Mutating a minibinder against a bacterial branched-chain-amino-acid aminotransferase

The target is a bacterial branched-chain-amino-acid aminotransferase, possibly a single domain of it.

Target sequence: MVAAWEWGAYLGAENLKRGIRVRISSFTRHHVNAAMCKAKANGNYINSMLALQEALTGGYDEAVLLDTEGFVAEGSGENIFIVRRGVIYTPDLSSALEGITRETILELADELGFVVKEKRITRDELYVADEAFFTGTAAEVTPIREVDDRTIGAGGRGPITEKLQALFFEQVQGRRSAHPDWLTLVR

Starting binder: SQEEYKEILDAVANLFRLMLENGIEPSEEFFMFIMRLIREGGRKYPEYATDFLIRLQMIAASN

Modelled complex:
């Protein structure tokens, strides 16, 4: 069965401006290299799904998982970025999985002249960030307004997040206009 | 609807079990589809979503 998606702004246009509420999960992100067998790979996906459901049951919109050493890793199906004093940070690949949308955001940030650093991010650094956002194919660029009931920055989409989101959205619209057949998966 | 959601979850769990029993590795697209099901119904029907995920975990552990 193919699930139908609504594309574009209706994927949470209000959340794209307001941002979402996030919970740090009790589930731990397993290291990618440790999931070399088929059974371990399946367990990683299910682990992420359990983290998401934990957050949803708690009244949040999404989860953030920590790695086994307690550093911020990623959302249940998204990469995470934070902004502090004008610098963009994202977990390095020891903590998080690579992603096409992650790589796109890194390229767009460079084009806009923003400094991006890939490093291990502590839980506290997330709480005190000026901005935070998720990236992923479904999430696009989604601001995070709260983590564990603590307000991030001003409590909404920050200015750097807004610029990246706008540029990313232009890329998506350009691809849709050039490739109308991409919509055949929507039912 | 609640009934439709449960039916979809049951069907997906059965498919996952059959895949693993026959040595078929589920694709990334299959898991991404499940994630979308959780995002769409997990807040409204948390007990169904949770029971479903526990079933998936048990199926994975058995294979």
């Amino acid at each position: 069965m193919v699930a139908a998606w609504e594309w574009g702004a209706y994927l949470g246009a209000e959340n794209l401006k307001r941002g979402i509420r996030v919970r740090i999960s009790s589930f731990t992100r397993h290291h990618v290299n440790a999931a070399m067998c088929k059974a371990k790979a399946n367990g990683n996906y299910i682990n992420s799904m359990l983290a998401l459901q934990e957050a949803l049951t708690g009244g949040y919109d999404e989860a953030v998982l920590l790695d086994t050493e307690g550093f911020v890793a990623e959302g249940s199906g998204e990469n995470i970025f934070i902004v502090r004093r004008g610098v963009i940070y994202t977990p390095d690949l020891s903590s998080a999985l690579e992603g096409i949308t992650r790589e796109t955001i890194l390229e767009l940030a460079d084009e806009l002249g923003f400094v991006v650093k890939e490093k291990r991010i502590t839980r506290d650094e997330l709480y005190v960030a000026d901005e935070a956002f998720f990236t992923g194919t479904a999430a696009e660029v989604t601001p995070i307004r709260e983590v564990d009931d603590r307000t991030i920055g001003a409590g909404g989409r920050g200015p750097i997040t807004e610029k990246l989101q706008a540029l990313f959205f232009e890329q998506v619209q350009g691809r849709r206009s050039a490739h109308p057949d991409w919509l055949t998966l929507v039912r | 609807s609640q009934e439709e959601y449960k039916e979809i979850l049951d069907a997906v769990a059965n498919l996952f079990r059959l895949m693993l029993e026959n040595g078929i590795e589920p694709s990334e697209e299959f898991f991404m589809f499940i994630m979308r099901l959780i995002r769409e119904g997990g807040r409204k029907y948390p007990e169904y979503a949770t029971d479903f995920l526990i079933r998936l975990q048990m199926i994975a552990a058995s294979n």

Nothing here has been tested at the bench: all structures and effects on binding are model predictions.

The 63-residue binder lays its three helices against a helical stretch of the target. Binder Phe16, Phe31, Ile34, Met35, Ile38, Leu53 and Leu56 cover a largely hydrophobic surface that includes target Tyr45, Ile46, Met49, Leu50 and Leu52. Alongside, binder Arg39 forms salt bridges with target Glu62 and Glu78, and binder Arg43 with target Asp61. Each design is compared with the reference, the best sequence so far, which is initially the starting binder.

Problem 1. What does G23P do in the loop after the binder's first helix?

Solution. It is predicted to be tolerated, and the reference stays. Gly23 only grazes target Lys38, and proline makes no lasting contact. The loop apparently accepts a stiffer residue without profiting from it.

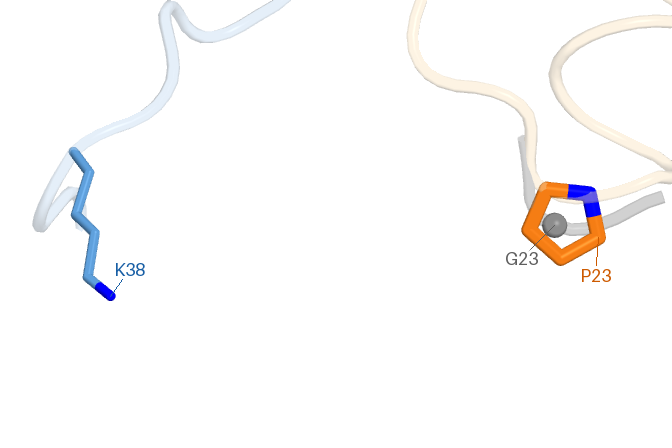
G23P near target Lys38, with the old side chain gray, the new one orange and target residues blue. Throughout, dashed lines are the polar contacts of just the one model drawn; the text counts only contacts that most of the models share.

Problem 2. How does a design with F31L in helix 2 and L53Y in helix 3 fare?

Solution. It underperforms badly in silico and is dropped. In the reference, Phe31 rests on target Asn42, Tyr45 and Met49, and Leu53 on target Met49, Leu50 and Gln53. The mutant cannot be placed reliably, so its contacts are unknown. Shrinking one central side chain while making another larger and more polar may spoil the fit, but either could be responsible.

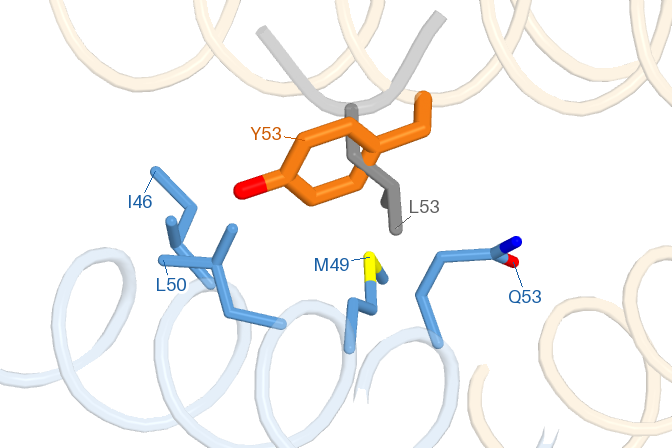
L53Y with target Ile46, Met49, Leu50 and Gln53.

Problem 3. What follows from E25Y in the binder's first loop?

Solution. The design performs about as well as the reference in silico and is not kept. Glu25 lies against target Lys38, whereas tyrosine packs against target Asn42 and hydrogen-bonds to it. One contact seems to substitute for the other.

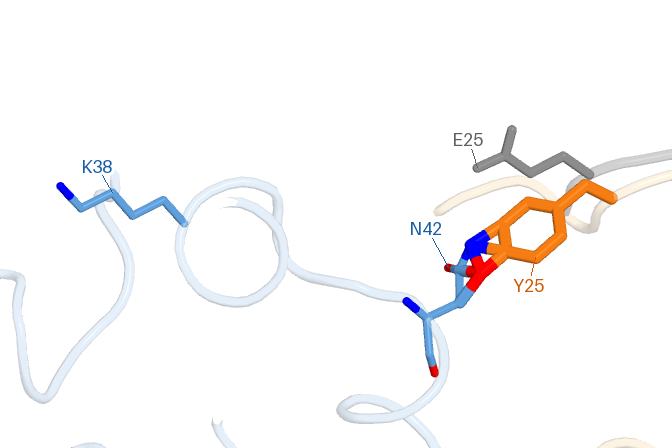
E25Y with target Lys38 and Asn42.

Problem 4. What is the effect of L56E in helix 3?

Solution. This mutation is predicted to be damaging and is discarded. Leu56 sits on target Ile46, which glutamate scarcely reaches. A carboxylate is a poor partner for a hydrocarbon side chain, the likely reason for the loss. New packing of binder Glu28 on target Tyr45 and binder Ile38 on target Met49 does not compensate.

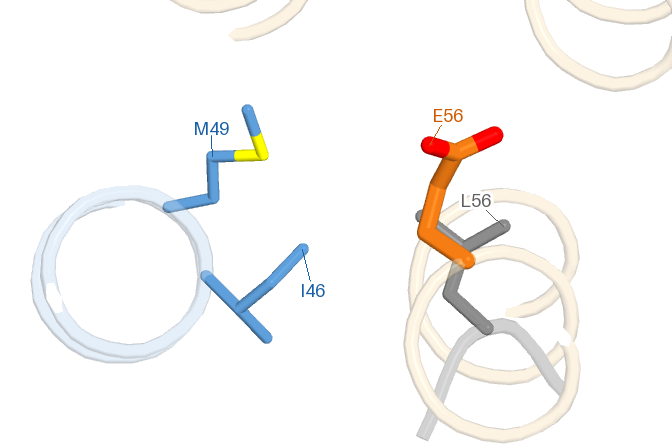
L56E with target Ile46 and Met49.

Problem 5. How does Y5W, early in helix 1, compare?

Solution. It outperforms the reference in silico and takes its place. Tyr5 has no persistent contact, but the new tryptophan packs against the target's own Trp5, probably because its larger ring offers more reach and surface. Binder Glu28 also settles onto target Tyr45.

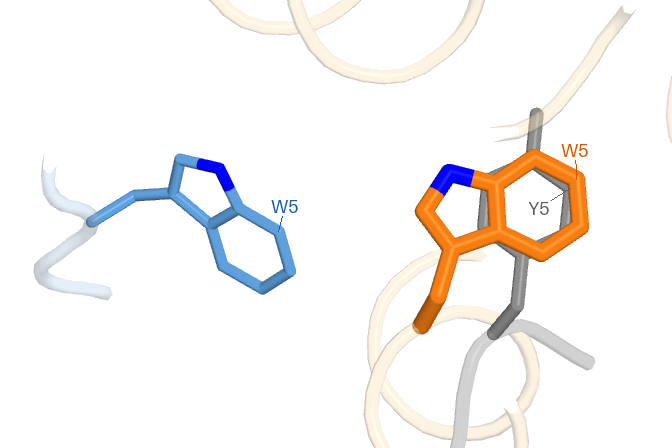
Y5W with the target's Trp5.

Problem 6. What happens with I8V in helix 1 and P46L in helix 3?

Solution. The pair is predicted to be severely damaging and is rejected. Ile8 packs on target Trp5 in the reference, and the shorter valine loses that contact. Leucine at 46 still touches target Thr57, as proline does. The lost packing may matter, as may removing a proline that could shape the start of helix 3; this design cannot separate them.

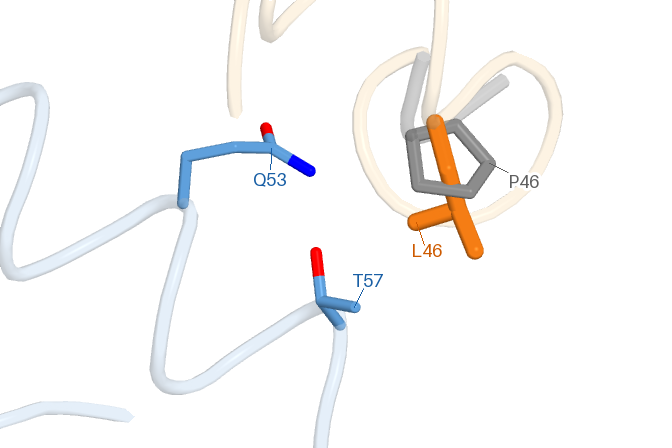
P46L with target Gln53 and Thr57.

Problem 7. How do L20Q in helix 1 and G42F in helix 2 fare together?

Solution. They underperform by a wide margin in silico, so the reference stands. Leu20 just brushes target Asn42, while glutamine hydrogen-bonds to it. Phenylalanine at 42 packs on target Leu56 and Thr57, but glycine's backbone hydrogen bond to target Gln53 is gone.

Other contacts shift too: binder Phe31 leaves target Asn42 and gains Ser48, and binder Arg39 loses its salt bridge to target Glu78. A bulky ring may be displacing the helix, although L20Q could share the blame.

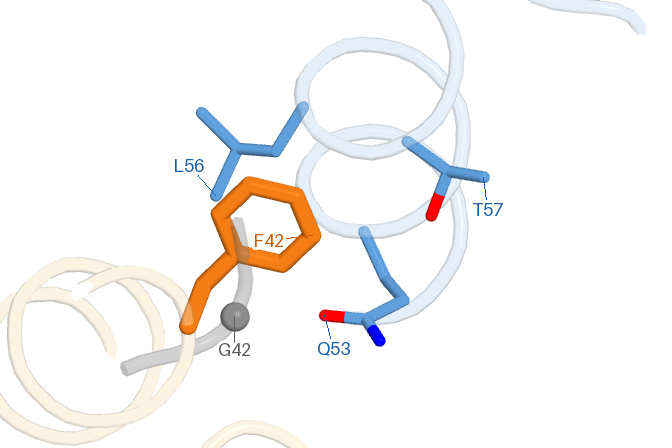
G42F with target Gln53, Leu56 and Thr57.

Problem 8. What does the charge reversal E28K do in helix 2?

Solution. It is predicted to be tolerated, but is not adopted. Glu28 leans on target Tyr45, and lysine keeps only a glancing contact, which suggests that this packing contributes little.

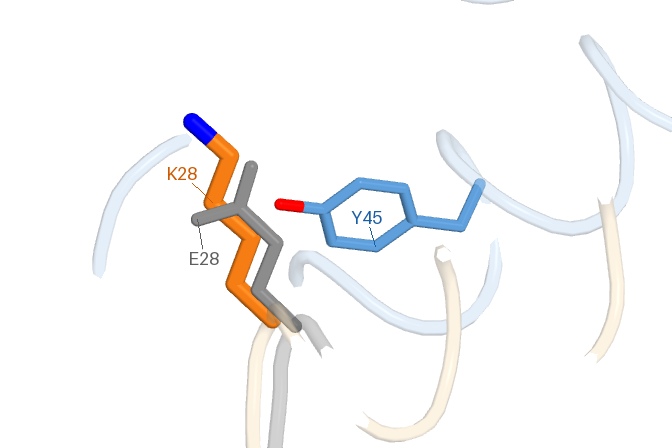
E28K with target Tyr45.

Problem 9. What comes of M35F and E40A, both in helix 2?

Solution. The combination is predicted to be advantageous and becomes the reference. Phenylalanine keeps methionine's contacts with target Met49, Leu52 and Ser76 and adds Tyr10 and Ser48. Alanine gives up the packing of Glu40 on target Trp5 and Trp7. Meanwhile binder Ile38 gains target Met49, and binder Glu28 leaves target Tyr45.

A broad ring plausibly fills this mostly hydrophobic site better, but removing a charge beside the tryptophans might also help. Neither mutation is tested alone.

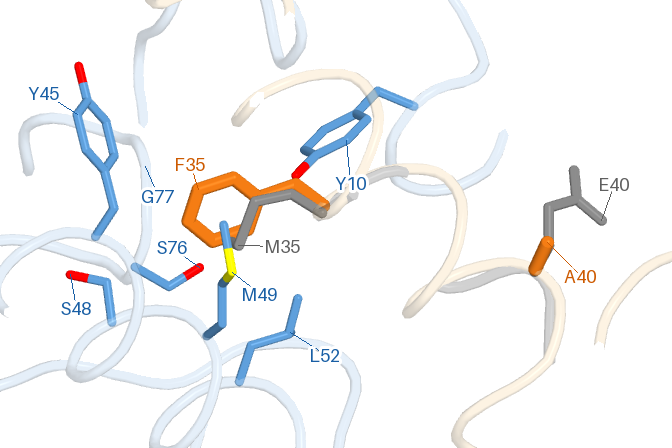
M35F and E40A with target residues including Tyr10, Ser48, Met49, Leu52 and Ser76.

Problem 10. How does the binder respond to F16P in helix 1 with F31L in helix 2?

Solution. The design is discarded after underperforming heavily in silico. Phe16 covers target Asn42 and Ile46, while proline holds neither and, lacking a backbone NH, may disrupt its helix. Leucine at 31 retains target Tyr45 and Met49 but loses Asn42. F31L has now appeared in two heavy losses, yet each time with a partner that could explain the result.

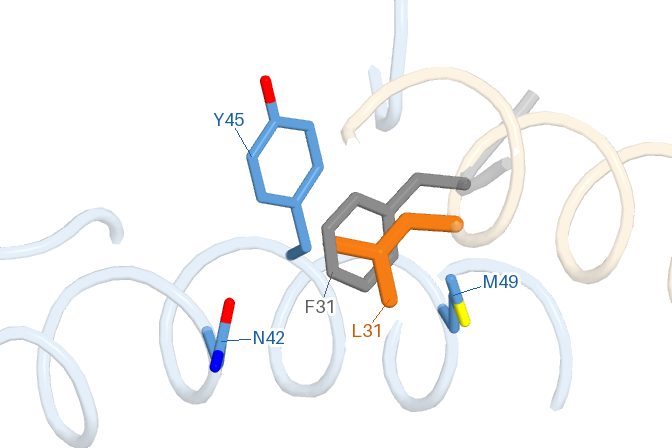
F31L with target Asn42, Tyr45 and Met49.

Problem 11. What is the outcome of E25Q in the loop with F33Y in helix 2?

Solution. This design outperforms the reference in silico, and both mutations are carried forward. Glutamine preserves glutamate's packing on target Lys38 and adds a hydrogen bond to target Asn42. Position 33 has no stable target contact with either ring. Tyr25 also bonded to Asn42, without benefit, so holding both target residues at once may be what helps. An indirect effect of Tyr33 remains possible.

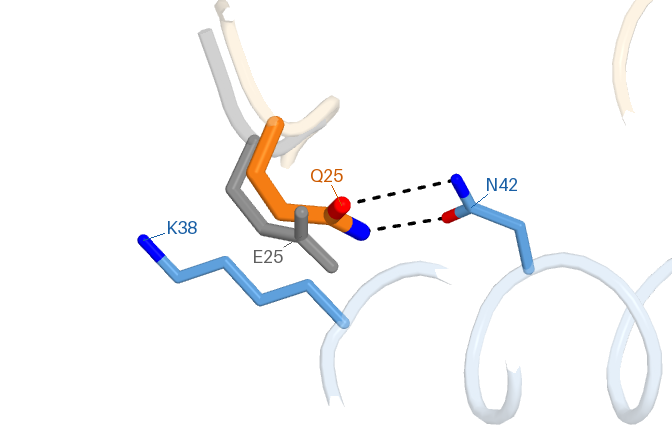
E25Q with target Lys38 and Asn42.

Problem 12. What do the neighboring loop mutations Q25E and P26T do?

Solution. Together they are predicted to be damaging, and neither is kept. The restored glutamate loses the hydrogen bond to target Asn42 and hardly meets target Lys38. Threonine bonds to Asn42, which Pro26 only skims, yet that is not enough. The result fits a preference for Gln25, though losing proline could also loosen the loop.

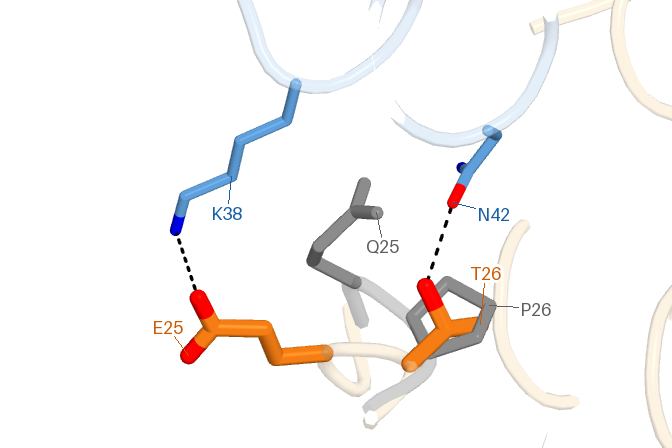
Q25E and P26T with target Lys38 and Asn42.

Problem 13. How does I54L in helix 3 compare?

Solution. The swap is predicted to be tolerated, leaving the reference unchanged. Ile54 makes no regular target contact, and its isomer leucine comes only marginally within reach of target Leu50, apparently too little to matter.

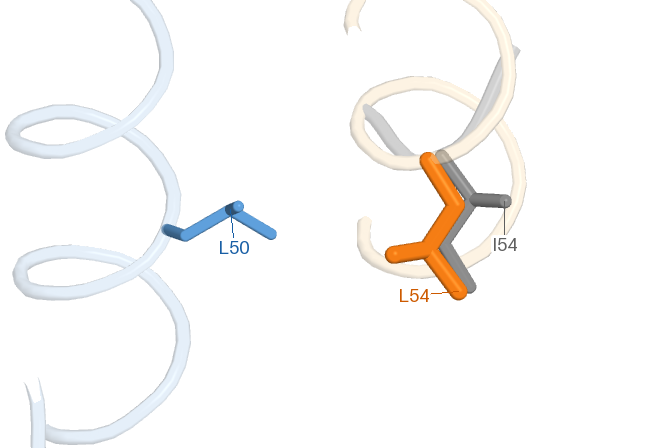
I54L with target Leu50.

Problem 14. What results from V12T in helix 1 and A60D in helix 3?

Solution. The design is roughly level with the reference in silico and is set aside. Neither residue at 12 engages the target. Ala60 grazes target Ile46, while aspartate packs against it and hydrogen-bonds to target Asn42. The added contacts do not explain the flat result; the cost of stripping water from a carboxylate may offset them.

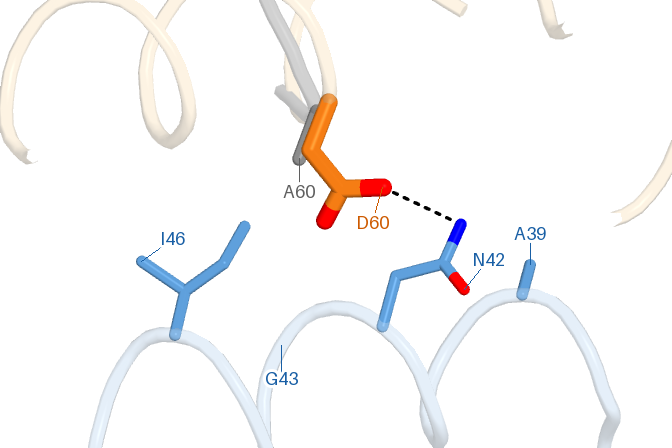
A60D with target Ala39, Asn42, Gly43 and Ile46.

Problem 15. What is the effect of K44E at the end of helix 2?

Solution. This charge reversal is predicted to be tolerated and is not retained. Neither lysine nor glutamate stays in contact with the target, which probably explains the indifference.

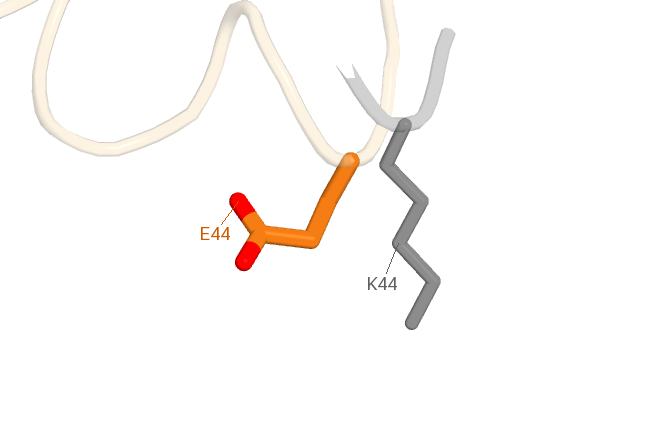
K44E, with no target residue near enough to show.

Problem 16. How does M58E in helix 3 fare?

Solution. In silico it makes little difference, so the reference holds. Position 58 lacks a consistent target contact before and after. Binder Phe35 loses its packing on target Tyr10, hinting that this particular contact is dispensable.

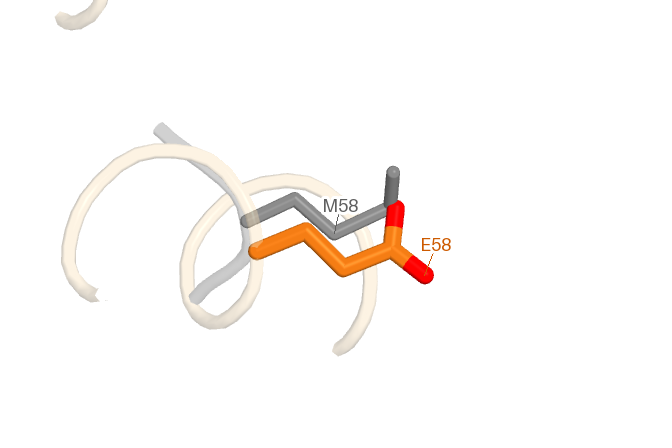
M58E, with no target residue close enough to draw.

The best design overall comes from Problem 11 and carries Y5W, E25Q, F33Y, M35F and E40A. It far outperforms the starting binder in silico, and its interface is predicted with confidence.

Final binder: SQEEWKEILDAVANLFRLMLENGIQPSEEFFMYIFRLIRAGGRKYPEYATDFLIRLQMIAASN

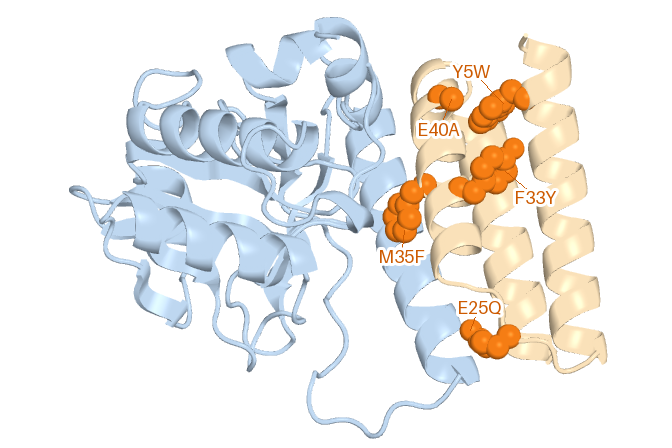
The final complex, with the target pale blue, the binder pale orange and side chains that differ from the start as orange spheres.

The predictions favor a hydrophobic center over the target's helix from Tyr45 to Leu52, with aromatic rings at binder positions 16, 31 and 35 and aliphatic side chains at 34, 38, 53 and 56. Leu56 has the most direct support, since glutamate there is predicted to be damaging on its own. Tryptophan at binder position 5 is also favored, although its contact with target Trp5 is not among those seen in the final model.

Around that center, the favored design keeps binder Arg39 and Arg43 against target Asp61, Glu62 and Glu78, though neither arginine is ever mutated. It also has binder Gly42 hydrogen-bonding to target Gln53, Pro46 on target Thr57, and a neutral amide at 25 spanning target Lys38 and Asn42.

The predictions argue against charge at binder position 56 and, less certainly because these mutations come in pairs, against smaller side chains at 8 and 31, proline at 16, leucine at 46 and added bulk at 42 or 53. Binder positions 23, 28, 44, 54 and 58 accept the substitutions tried, and an extra hydrogen bond to target Asn42 does not by itself promise better predicted binding.